# Side-chain swaps in a minibinder against a Prevotella PepSY domain protein

The target was a PepSY domain-containing protein from a Prevotella species, possibly a single domain of the full protein.

Target sequence: MVIEMNTEYDKSEIIGYREDCSYHHSPYTYSYEYNTEGYLIKSWATFYGNMRVGKMIEYDANGFKIKETDFDAPYKFSVTDLVNKMQKDYHIDLMDKQNVFSINRFDHKDLRTAYYEVIVYGNSCAQKIFYYLDGTTGELLFKTSRNFGDEGMKGQEFPFDEYLRKKEGK

Starting binder, 83 residues: MIPRSEEFRRILEIVLSRPEFRDFGAPFPEQIQVDDTETADVFLERRTTPGGTIYSLMASVDEDGFERTITIWRYVEPADDDD

Predicted starting complex, target first:
Amino acid sequence: MVIEMNTEYDKSEIIGYREDCSYHHSPYTYSYEYNTEGYLIKSWATFYGNMRVGKMIEYDANGFKIKETDFDAPYKFSVTDLVNKMQKDYHIDLMDKQNVFSINRFDHKDLRTAYYEVIVYGNSCAQKIFYYLDGTTGELLFKTSRNFGDEGMKGQEFPFDEYLRKKEGK
Amino acid sequence: MIPRSEEFRRILEIVLSRPEFRDFGAPFPEQIQVDDTETADVFLERRTTPGGTIYSLMASVDEDGFERTITIWRYVEPADDDD
């Protein structure tokens, strides 16, 4: 007997697979994509889930490397340097996931600026402290805080925009 | 050994062999047995776009503080309105 749900399932097709690997106490995740035949086609790593680090490698259907993207290239101040500086200068251990709300970095080509955005918890679960560090030198560009409500920062100026506004004008 | 394609394939074969994962419309168990001592946490996500629906079946295995998550992507073409 065929029912509507079984009909949809019969029409579905597998289009690919992904494998994500991490140790519980590490903020690094190692990710792999496979084609439907089980061959590796892409590998990369992230720091805190969203910040791509290291090299992404792409492979053809036969397993030969065809492309390499170096996510570290714009950032002479490395993730290791970032971890060391945040511990040394601000006494914040970025390898302890309990301290960190999020970490990202951006290569803002229009502004000719590469930078890290480090967001850690403040004195309450609602308070977040933002650190912006230069992606080349590691110098602190800007530090500010925000209180997150039920809708996050809705209605509040983005901290990087606050930095740009204060840097360019008054 | 990175990546462990053999371990990936072992877990994948176990997940795909279970009847409850051949019907994405039914409630999925939150956990399944992978071997005598190992269980996997299971999640199903559904994203519908104009180009079709993508199901992401995820199975997470935690072994001595090391987590491996396998995602199986399935695709369903959008309904044909001309039928």

The site centred on an exposed target strand running from E13 to Y23. The binder's fourth strand paired with it through backbone hydrogen bonds, while the binder's first helix lay against target I14, Y17, E19 and Y34. All structures and outcomes here are model predictions that have not been verified by experiment.

Swaps refer to binder positions. Each mutant was made from, and compared with, the best design up to that point, called the parent sequence.

## P3R and T69I

The predicted annotation for P3R with T69I was roughly affinity-neutral. In the binder's N-terminal loop, proline had rested on target Y32, and arginine lay against target Y39 instead. Position 69, in the pairing strand, kept its backbone hydrogen bond to target D20, a bond that needs no particular side chain. Neither swap was kept.

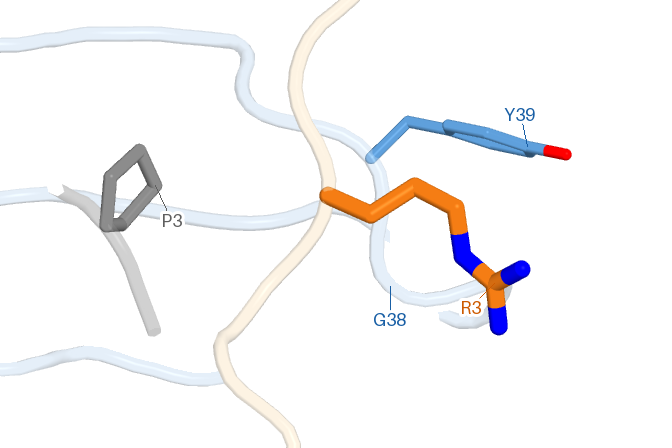
P3R near target G38 and Y39, with the old binder laid onto the new pose, the old side chain gray, the new one orange and target residues blue. Each close-up shows one of several predicted models, with close polar atoms joined by dashes; the text follows the consensus of the predictions, so the two can differ.

## L12I and R74M

The L12I/R74M mutant showed reduced predicted binding. In the first helix, isoleucine lost leucine's contact with target Y17. In the pairing strand, R74 had stretched across target Y9, S12, E13 and I14 and hydrogen-bonded to S12, whereas methionine, lacking the polar tip, touched only I14. The pose shifted and binder A79 met target E8. Either loss could have been responsible, and both swaps were dropped.

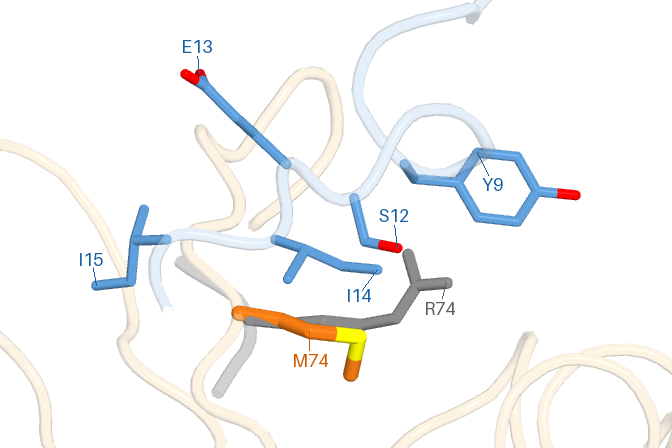
R74M with target Y9, S12, E13, I14 and I15.

## L12W and F66S

Relative to the parent sequence, L12W with F66S made a far poorer predicted binder. The model could not place it reliably, so its contacts could not be read. Tryptophan may have crowded the spot where leucine met target Y17, and serine may have been too small and polar to replace phenylalanine over target C21, S22 and Y23. The parent sequence stood.

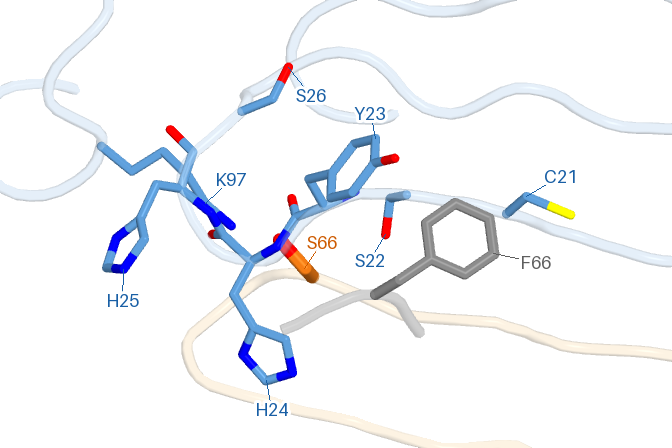
F66S laid onto the earlier design's pose, with target C21 through S26 and K97.

## F66L

Consider F66L, which left predicted binding about where it was. Leucine covered the same target residues as phenylalanine: C21, S22 and Y23. This suggested that a sizeable hydrophobic group was enough at this end of the pairing strand, with no need for a ring. The swap brought no clear gain and was not kept.

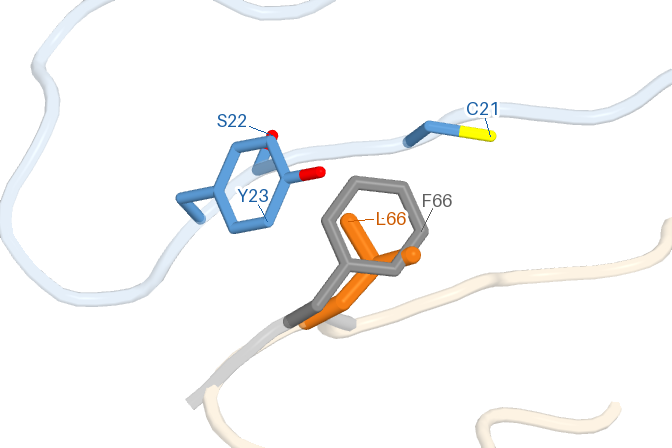
F66L with target C21, S22 and Y23.

## L12F, T69S and I72V

Consider L12F, T69S and I72V together. Relative to the parent sequence, predicted affinity was lowered. Binder F12 still touched target Y17, S69 still bonded to the backbone of target D20, and V72 still lay on target I14 and Y17. The contacts therefore did not explain the decline, though a larger and a smaller side chain meeting at Y17 may have fitted less snugly. All three were discarded.

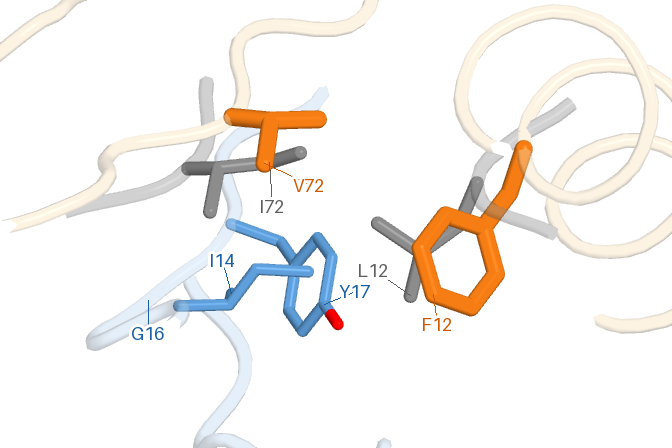
I72V and L12F with target I14, G16 and Y17.

## W73Y

The predicted annotation for W73Y was affinity-enhancing. Tyrosine preserved this strand position's backbone bonds to target I15 and G16 and its packing along I15 to R18, giving up only tryptophan's contact with target E33. Elsewhere, binder F24, F28 and R46 gained contacts with target N6, Y9 and M5, respectively. Glycine leaves room for a flat ring over a strand, and the smaller tyrosine may have let the binder settle better. This mutant became the parent sequence.

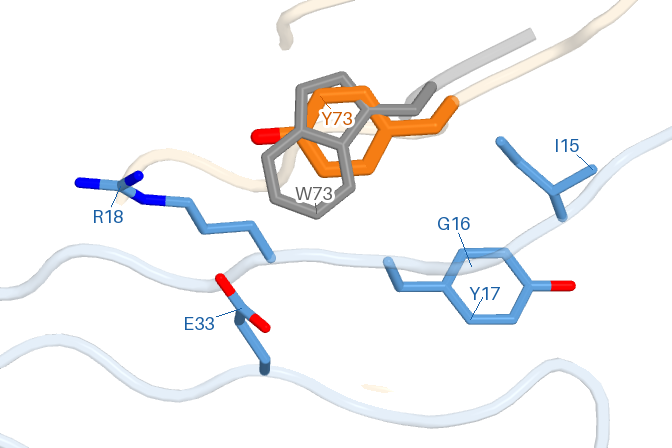
W73Y with target I15, G16, Y17, R18 and E33.

## P3R and T69I on the Y73 parent

The P3R/T69I mutant showed reduced predicted binding in this background. Neither proline nor arginine at position 3 held a lasting target contact, and I69 kept the backbone bond to target D20. Further away, binder F28 came off target Y9 and binder R46 off target M5. A previously tolerated pair thus undid some contacts that had arrived with W73Y, and it was set aside.

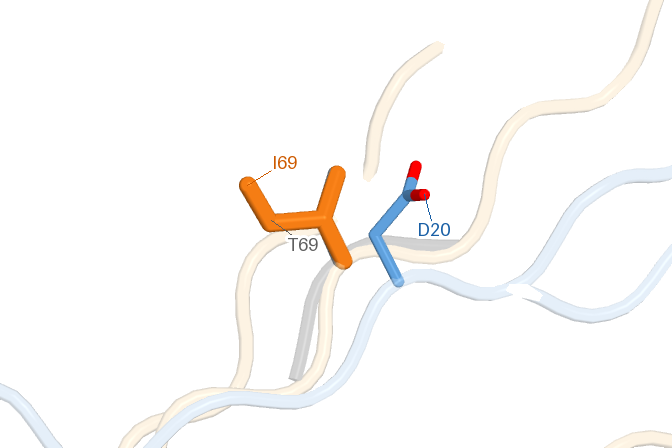
T69I with target D20.

## T69I

Relative to the parent sequence, T69I alone made a poorer predicted binder. The backbone bond to target D20 survived, while at target N6 packing by binder F24 gave way to a backbone hydrogen bond from binder G25. This showed that T69I could be unfavorable without P3R, although its local contacts offered no reason. Threonine stayed in the parent sequence.

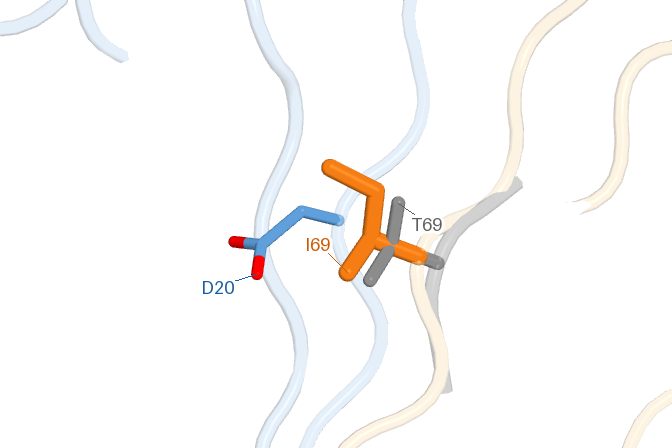
T69I with target D20.

## F21W and Y73H

Consider F21W with Y73H, which tended to worsen predicted binding. Binder loop position 21 lost its backbone hydrogen bond to target Y9. Histidine at 73 kept the strand pairing and the packing on target I15 and G16, but no longer reached Y17 or R18, perhaps because its ring was too small. Binder F24 and T53 also left target N6 and E8, while binder R4 gained target Y34. The swaps could not be judged separately, and neither was kept.

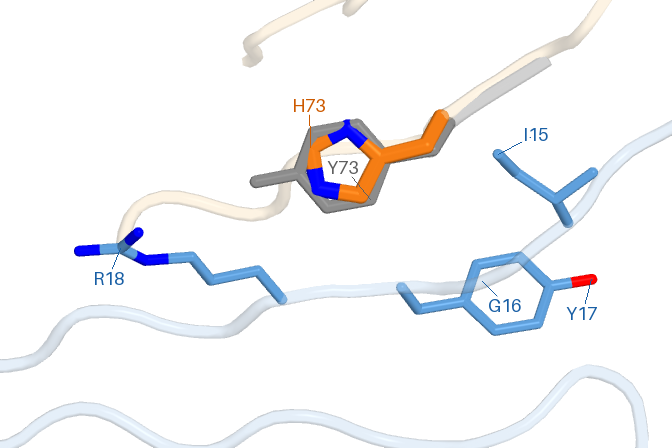
Y73H with target I15, G16, Y17 and R18.

## V76G

Consider V76G. Relative to the parent sequence, modelled affinity was lowered. Valine, at the end of the pairing strand, had packed on target E8 and S12, and glycine made no persistent contact. The pose moved, with binder F21 and F28 losing target Y9 and binder F24 losing target N6. Removing the side chain and freeing the backbone probably loosened this whole end of the interface. Valine was retained.

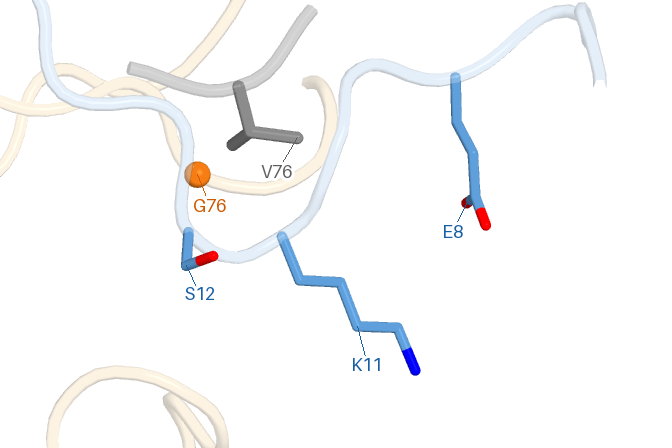
V76G with target E8, K11 and S12.

## R4F and F8M

The predicted annotation for R4F with F8M was affinity-enhancing. Binder R4 had lain on target Y32, whereas F4 packed on target Y17, Y34 and G38 and formed a backbone hydrogen bond with G38. In the first helix, F8 had touched target Y17 and Y34, and M8 now touched E19 and Y34. The N-terminus also engaged: binder M1 met target N62, and binder I2 bonded to the backbone of target L40 and packed on Y59.

The flexible methionine may have made room for the new ring against the target tyrosines, but neither swap was tested alone. Both were carried into the new parent sequence.

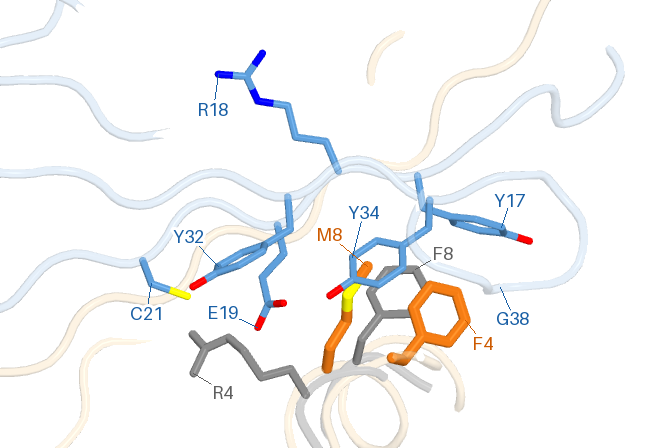
F8M and R4F with target Y17, R18, E19, C21, Y32, Y34 and G38.

## G25D, T69I and A79D

The G25D/T69I/A79D mutant showed improved predicted binding. Loop positions 25 and 79 had no stable target contact before or after, and I69 kept the backbone bond to target D20. Binder R22 gained target Y9, and binder F24 moved from target N6 to E8. Binder S5 lost its hydrogen bond to target E19, and binder L44 left target Y9.

These exchanges did not clearly explain the gain. T69I had been unfavorable alone in an earlier background, so its value here was uncertain. All three swaps entered the parent sequence.

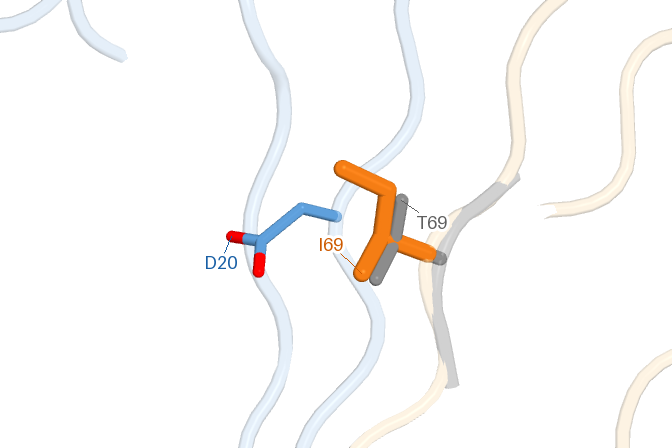
T69I with target D20.

## R68K and V76G

Relative to the parent sequence, R68K with V76G made a much poorer predicted binder. In the pairing strand, lysine kept the salt bridge to target E19 but packed on C21 instead of E19. Glycine gave up valine's contacts with target E8, K11 and S12. Binder F24 also lost target E8 and Y9, and binder Y55 lost its hydrogen bond to E8. The damage resembled that of V76G alone, although lysine may have added to it. Both swaps were dropped.

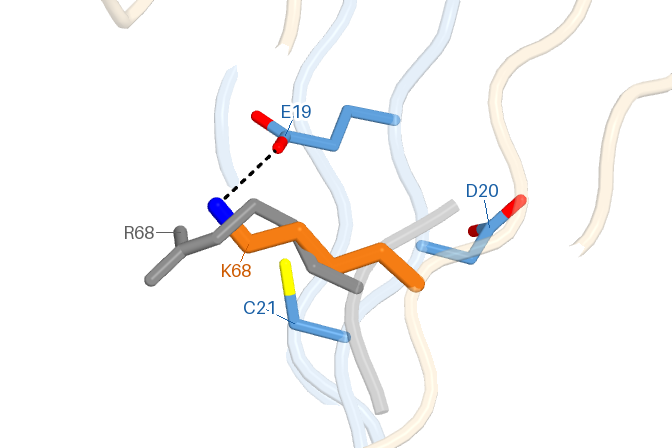
R68K with target E19, D20 and C21.

## R68I

Consider R68I, which tended to weaken predicted binding. Arginine had both lain along target E19 and paired with its charge, while the short, uncharged isoleucine only grazed target E19, D20 and C21. Binder S5 regained its hydrogen bond to E19, but binder F24 lost target E8 and V76 lost target K11. The missing salt bridge and packing were the likeliest causes, and arginine stayed.

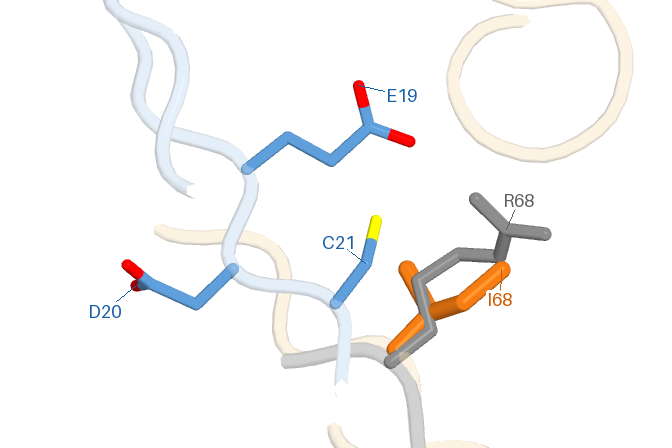
R68I with target E19, D20 and C21.

## L12F and Y75W

Consider L12F with Y75W. Relative to the parent sequence, expected affinity was lowered. Binder F12 remained on target Y17, and W75 kept the strand's backbone bond to target E13 and its packing on I15. The larger rings found no new partners, but the contacts showed no cause for the decline. L12F had now appeared in two mutants predicted to be weaker, which cast suspicion on it without isolating it. Neither swap was kept.

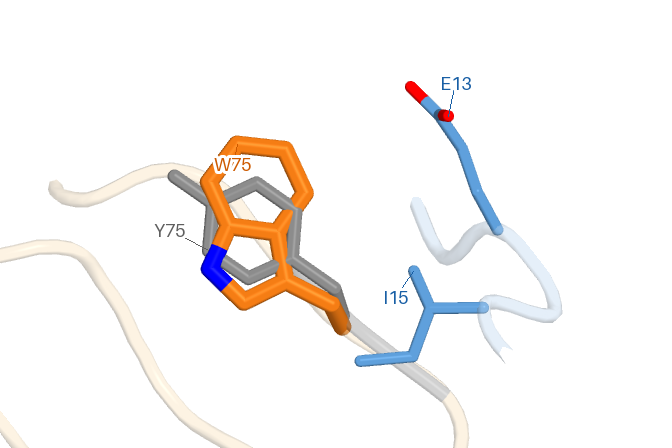
Y75W with target E13 and I15.

## L12R, F66L and Y75F

The predicted annotation for L12R, F66L and Y75F together was strongly affinity-reducing. Binder R12 still touched target Y17, and L66 still covered target C21 to Y23. However, F75 lost tyrosine's backbone bond to target E13 and its packing on I15, meeting target I3 instead. The pose shifted, pulling binder I2 off target Y59 and binder M8 off target E19 and Y34. New contacts, from binder R9, F24 and E67 to target Y17, I3 and H24 respectively, did not compensate.

Since F66L had been tolerated alone earlier, the charge introduced at 12 or the hydroxyl removed at 75 seemed the likelier cause. The parent sequence stood.

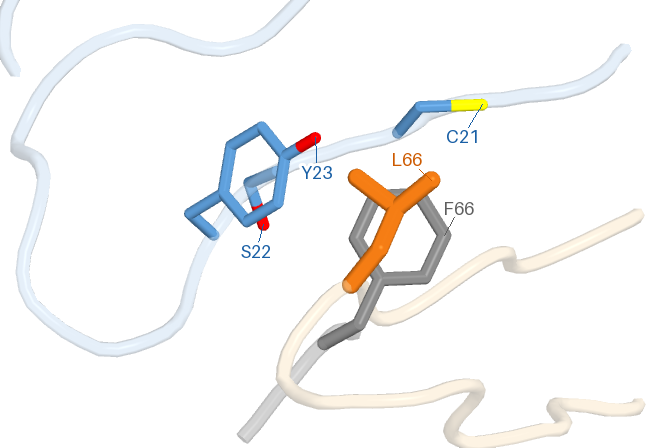
F66L with target C21, S22 and Y23.

## The final design

The best design was the G25D/T69I/A79D mutant, which also carried W73Y, R4F and F8M. It was predicted to bind far better than the starting design, with a confidently modelled interface.

Final sequence: MIPFSEEMRRILEIVLSRPEFRDFDAPFPEQIQVDDTETADVFLERRTTPGGTIYSLMASVDEDGFERIITIYRYVEPDDDDD

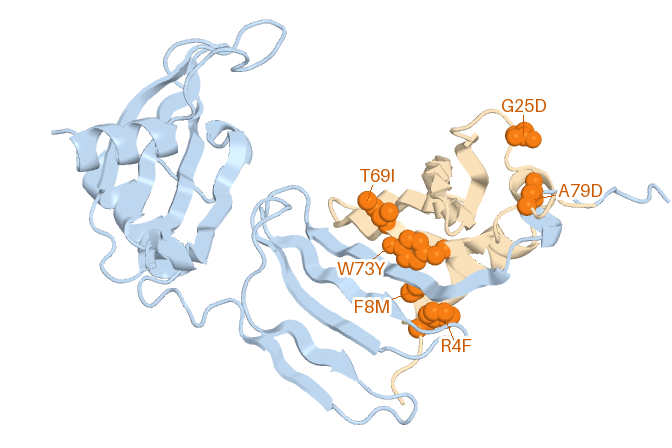
The final complex, with the target pale blue, the binder pale orange and side chains that differ from the start as orange spheres.

## What the predictions favored at this site

The predictions favored a binder strand, roughly positions 65 to 75, paired backbone to backbone with target E13 to H24. Along it, they preferred tyrosine to tryptophan at 73 over target G16, and arginine to isoleucine at 68 opposite target E19. Either phenylalanine or leucine served at 66, and valine at 76 appeared to secure the end near target E8 to S12. The best design also retained I72, R74 and Y75, though these were only changed in combination.

Beside the strand, the predictions favored hydrophobic cover for target Y17 and Y34. Binder F4 and M8 supplied it as a pair, accompanied by N-terminal backbone bonds to target G38 and L40. Binder L12 seemed best left alone: every mutant that replaced it fared worse, though each carried other swaps.

The clearest things to avoid were glycine at 76 and a short, uncharged side chain at 68. Serine at 66, histidine at 73 and methionine at 74 were also suspect, on less direct evidence. Results with T69I varied with its background and companion swaps, so the predictions supported it only in its final combination.